Tuning a nanobody against a Brachybacterium histidine phosphatase family protein

The chemical problem at this site was that greasy and polar groups sat side by side. The target, a histidine phosphatase family protein from Brachybacterium, presented valines and aromatic rings on a helix, with charges and amides around them. A binder had to cover nonpolar surface without leaving those polar groups stripped of water and unpaired.

Target sequence: MATRVLLLQHGEKRRTAGDPVLTSRGRAQAEAAARLLTRLHPVALVSSPLARARETIAPLSDALGLDVDIDLRLRERMNLDAGESVEEFVRAWSRSSTERSWSPPRGRSSCSTARDMMRAVESHAVDGSVVVLATHGGATIDLLRSVLGDDELERRAPALIQQGVPGGAVTSLVPSDGSWAVHTIADDSHVPGGQNSGHAPA

Starting nanobody: QVQLVESGGGLVQPRGSLRLSCAASGFTDGILQISWYRQAPGKEREMVSTIYLIVDGTNYSDSVKGRFTISRDNAKNTVYLHMNSLKPEDTAVYYCNAILNRSSPWGQGTQVTVSS

All structures and binding effects here came from computational prediction, and none was measured in a laboratory. Numbering runs sequentially along each chain rather than following an antibody scheme.

In the starting model, the nanobody's CDR1 lay against target V90, W93 and Q163. CDR2 spanned the target's R15 loop and the helix around V86, while CDR3 reached target W93, I161 and Q162. Each variant carried nanobody mutations made on the template, meaning the best design up to that point.

1. Where G30L+V55P was made, the binder's predicted affinity fell sharply. In the template, CDR1 G30 only grazed target Q163, while CDR2 V55 nestled among target R15, T16, L80 and V86. The variant could not be placed reliably, so its contacts were unknown. Losing a glycine and adding a proline both restrict the backbone, and either could have distorted a loop.

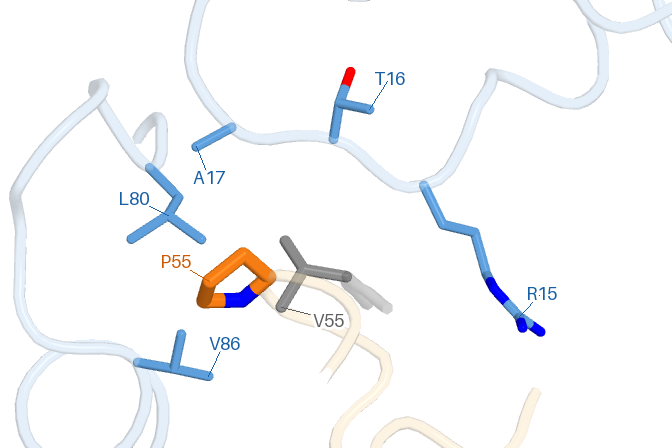
V55P, with the variant laid onto the earlier pose, showing the old side chain in gray, the new in orange, and target R15, T16, A17, L80 and V86 in blue. In every panel, a dashed line is a polar contact in that particular model; the text follows the consensus of the predictions, so the two can differ.

2. The predicted outcome of I54T+L100G was a large loss of binding. CDR2 I54 had rested on target V86 and F89, whereas threonine made a backbone hydrogen bond to target K13 instead. In CDR3, glycine gave up the leucine's contacts with target Q162 and Q163, and nearby hydrogen bonds rearranged. Both mutations removed nonpolar surface, a plausible cost that could not be assigned to either alone.

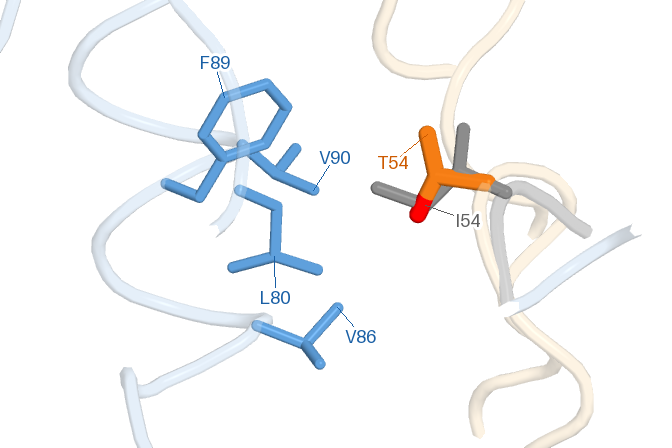
I54T beside target L80, V86, F89 and V90.

3. L53F+V55A was predicted to be unfavorable for binding. CDR2 position 53 hardly reached target R15 with either side chain. Alanine at 55 only brushed target R15, L80 and V86, where valine had fitted closely, making the lost methyl groups the likelier cause.

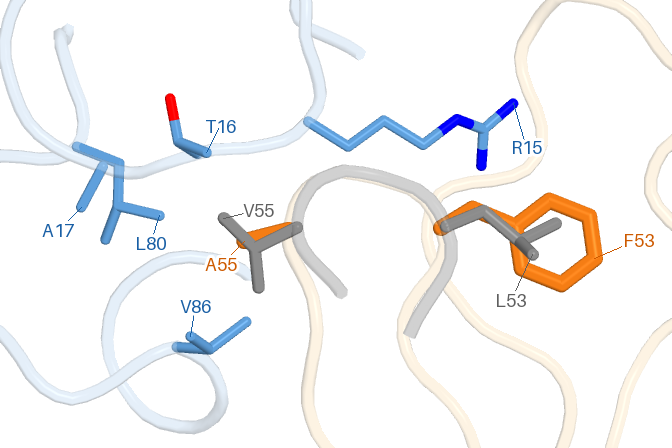
L53F+V55A with target R15, T16, A17, L80 and V86.

4. With Q33F in place, the binder was predicted to underperform the template by a wide margin. This CDR1 glutamine had made only glancing contact with target V90, and the variant yielded no dependable binding geometry. A rigid ring may not have fitted there, since light contact does not guarantee spare room.

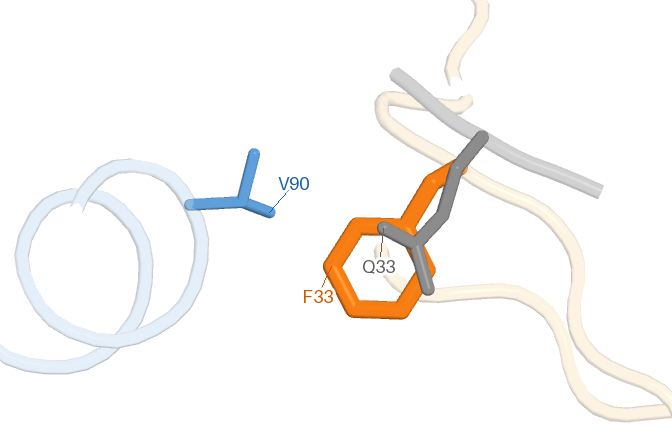
Q33F next to target V90.

5. Modelled binding under D29N+Q33S was improved, and this variant replaced the starting design as the template. In CDR1, D29 had skimmed target R25 and Q163, whereas asparagine settled against Q163. Position 33 stayed at the edge of target V90. Binder I54 gained contact with V90, while binder L100 lost target Q163. A neutral amide is cheaper to desolvate than a carboxylate, and serine may have eased crowding, but the two effects were not separated.

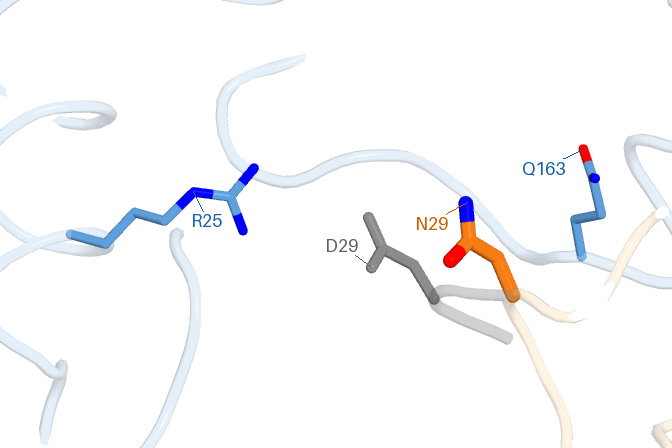
D29N near target R25 and Q163.

6. Where V55L was made, computed affinity dropped steeply. Leucine kept the contacts with target L80 and V86 but lost those with R15 and T16. Hydrophobicity alone was evidently not enough, and valine's compact, beta-branched shape probably let CDR2 lie close against the target loop.

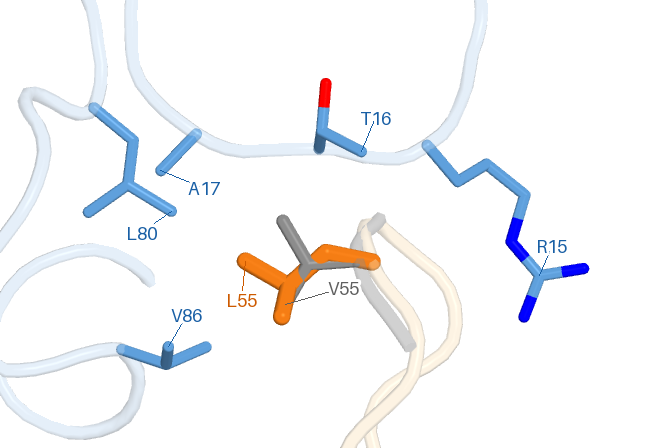
V55L among target R15, T16, A17, L80 and V86.

7. The outcome of F27L was no real change in predicted binding, so the template kept F27. Both side chains lay against target A159 and Q163, suggesting that this CDR1 contact could be made by nonpolar bulk without an aromatic ring.

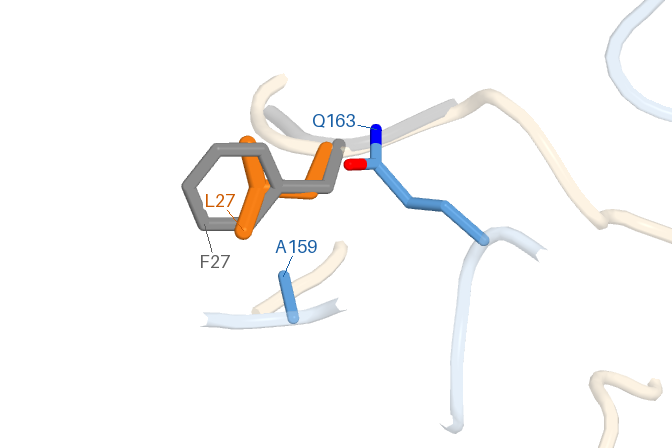
F27L alongside target A159 and Q163.

8. Y52F+L53I was unfavorable for binding in the model. Phenylalanine preserved the CDR2 ring's contact with target V86 and E87, but lost the hydrogen bond to E87 and a backbone hydrogen bond to target R15. Position 53 kept its own backbone bond to R15. The missing hydroxyl, a good partner for a carboxylate, was the simplest explanation, although L53I could have contributed.

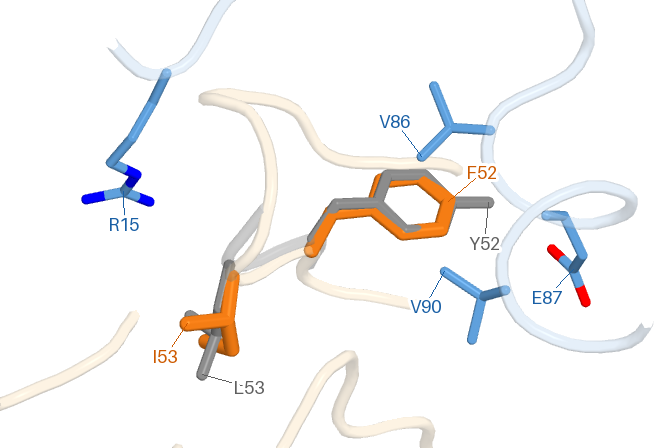
Y52F+L53I with target R15, V86, E87 and V90.

9. With N29L+I54V in place, the binder roughly matched the template in predicted affinity, and neither mutation was kept. Leucine at 29 held on to target Q163 and added S197. Valine at 54 made only light contacts where isoleucine had sat firmly on target V86, F89 and V90. A gain may have offset a loss, or both changes may have mattered little.

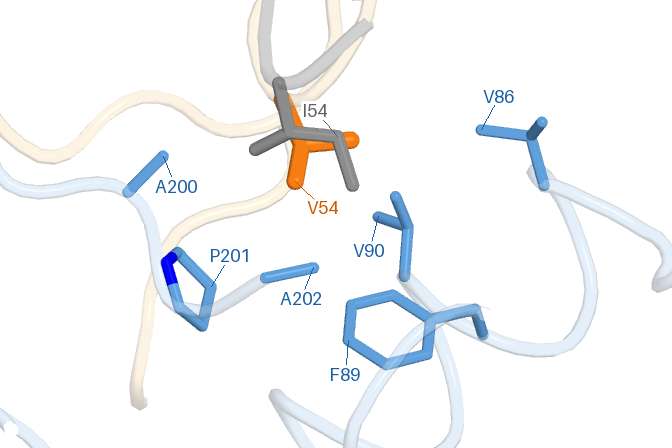
I54V near target V86, F89, V90, A200, P201 and A202.

10. Predicted binding under L32I+I54T was severely impaired. CDR1 L32 had covered target V90 and W93, adjoining the patch under binder I54. No trustworthy pose emerged to show what replaced those contacts. Both variants containing I54T had now fared very poorly, consistent with a hydroxyl being unwelcome on that greasy surface, though each carried a second mutation.

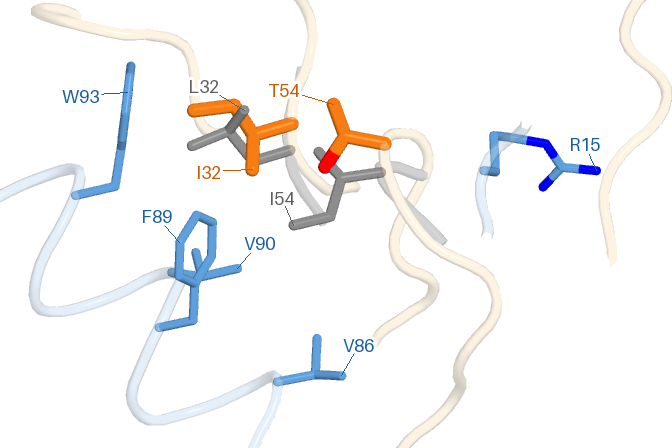
L32I+I54T with target R15, V86, F89, V90 and W93.

11. Where N101H was made, expected affinity was preserved, and the template stayed as it was. This CDR3 asparagine had hydrogen-bonded to target W93 and the backbone of I161 and Q162. Histidine kept the W93 bond and lost the others, but leaned on the W93 ring and bonded to target S97 through its backbone. The exchange appeared about even.

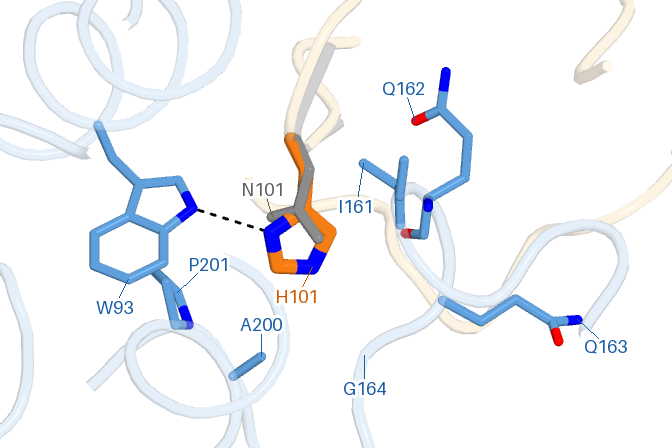
N101H amid target W93, I161, Q162, Q163 and G164.

12. The computed outcome of N59R+R102T was a gain in binding, and both mutations entered the template. CDR2 N59 had lacked a stable partner, whereas arginine formed a salt bridge with target E87. In CDR3, R102 had paired with target D150 but also sat near the positive R145. Threonine gave up both, stayed against target S97 and added a hydrogen bond to Q162. Either the new charge pair or the smaller, neutral residue at 102 could have explained the gain.

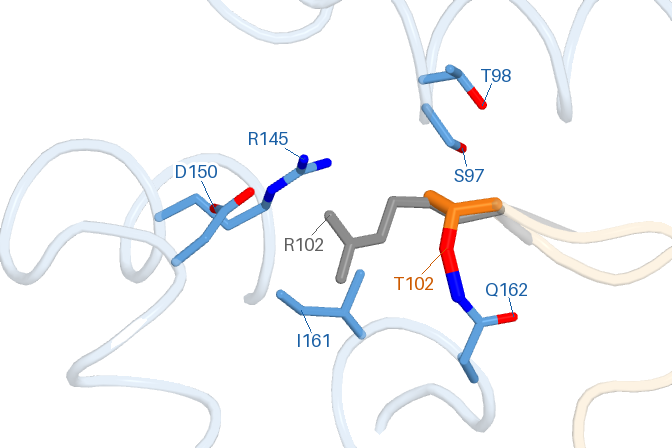
R102T with target S97, T98, R145, D150, I161 and Q162.

13. L100Q was predicted to be neutral for binding and was not carried forward. In this template, L100 contributed a backbone hydrogen bond to target S94, while glutamine only skirted target S94 and Q162. The leucine side chain apparently offered little at this stage.

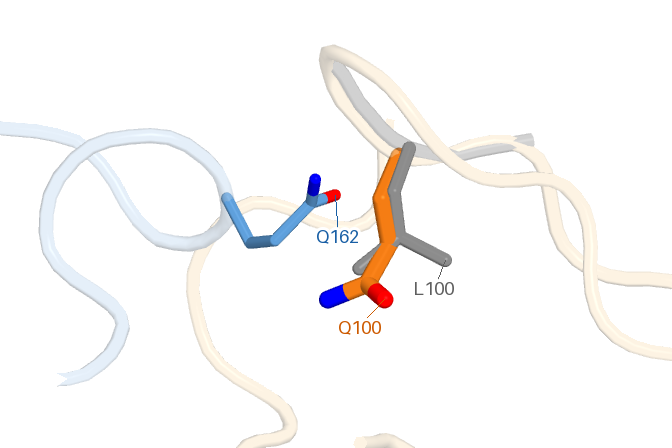
L100Q beside target Q162.

14. With L100T in place, the binder outperformed the template in predicted binding and succeeded it. Threonine made the same backbone bond to target S94, so its own contacts did not explain the gain. Elsewhere, binder F27 reached target Q162, and binder N101 gained a bond to target S97 while losing those to S94 and I161. A short, beta-branched residue may have reseated CDR3.

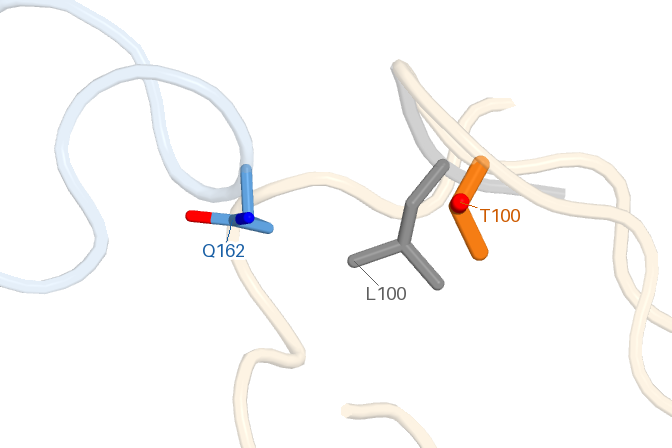
L100T beside target Q162.

15. Modelled binding under I99N was impaired. CDR3 I99 had lain across target V90 and R91, but asparagine retained only V90, and binder R59 lost its close contact with target E87. An amide was probably a poor match for a valine and the aliphatic stem of an arginine.

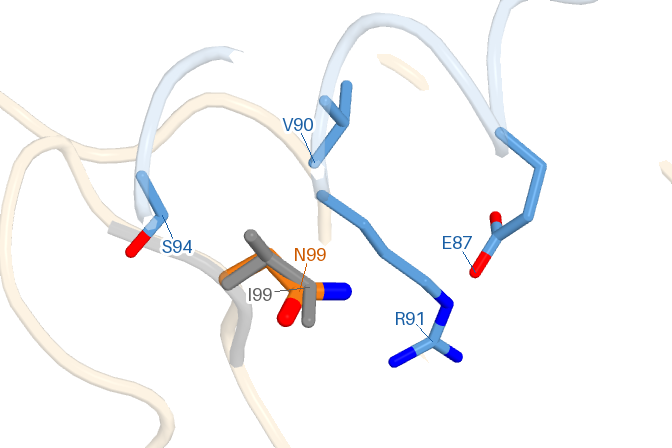
I99N near target E87, V90, R91 and S94.

16. Where I54W+T100K was made, predicted affinity fell a long way. Tryptophan met target F89 and W93 but abandoned the isoleucine's contacts with V86 and V90, and binder Y52 lost its backbone bond to target R15. Lysine lay against target Q162 and lacked the threonine's backbone bond to S94. The bulky indole may have displaced CDR2, although replacing the beneficial T100 could also have been costly.

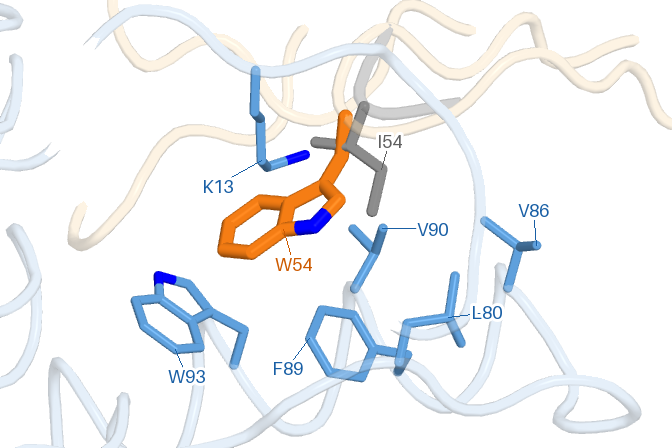
I54W among target K13, L80, V86, F89, V90 and W93.

17. The outcome of I54V+R59N was no real change in computed binding, and the template was retained. Valine kept target V90 but lost V86 and F89, while asparagine let go of target E87. That R59 could be reverted so cheaply hinted that R102T had mattered more in variant 12, though the accompanying I54V prevented a clean test.

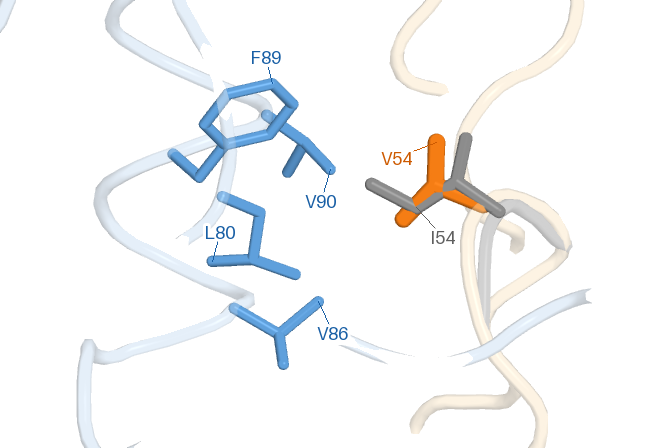
I54V with target L80, V86, F89 and V90.

The best design overall was variant 14, carrying D29N+Q33S+N59R+L100T+R102T. It was predicted to bind far better than the starting nanobody, and its interface was modelled with confidence.

Final sequence: QVQLVESGGGLVQPRGSLRLSCAASGFTNGILSISWYRQAPGKEREMVSTIYLIVDGTRYSDSVKGRFTISRDNAKNTVYLHMNSLKPEDTAVYYCNAITNTSSPWGQGTQVTVSS

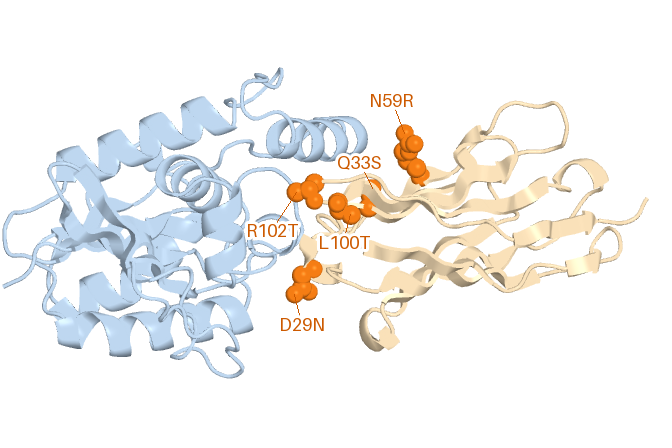
The whole final complex, with the target in pale blue, the binder in pale orange, and side chains that differ from the start as orange spheres.

For this target, the predictions favored a nonpolar center of well-fitted aliphatic side chains. Binder L32, I54 and I99 together covered target V86, F89, V90 and W93, with valine tolerated at 54 in paired mutations. Against the target's R15 loop they favored valine at binder 55, supported by CDR2 backbone hydrogen bonds and a salt bridge from binder D56, which was never varied. Tyrosine at binder 52 supplied both a ring and a hydroxyl for target E87.

Around that center, the models preferred modest, uncharged polar residues on the binder: N29 and S33 as a pair, threonine at 100, and probably threonine at 102. Position 101 accepted asparagine or histidine, both bonding to target W93, while 27 accepted phenylalanine or leucine, and arginine at 59 looked optional. The predictions argued most directly against phenylalanine at 33, leucine at 55 and asparagine at 99. With less certainty, because the mutations came in pairs, they also disfavored threonine or tryptophan at 54, alanine or proline at 55, and loss of the hydroxyl at 52.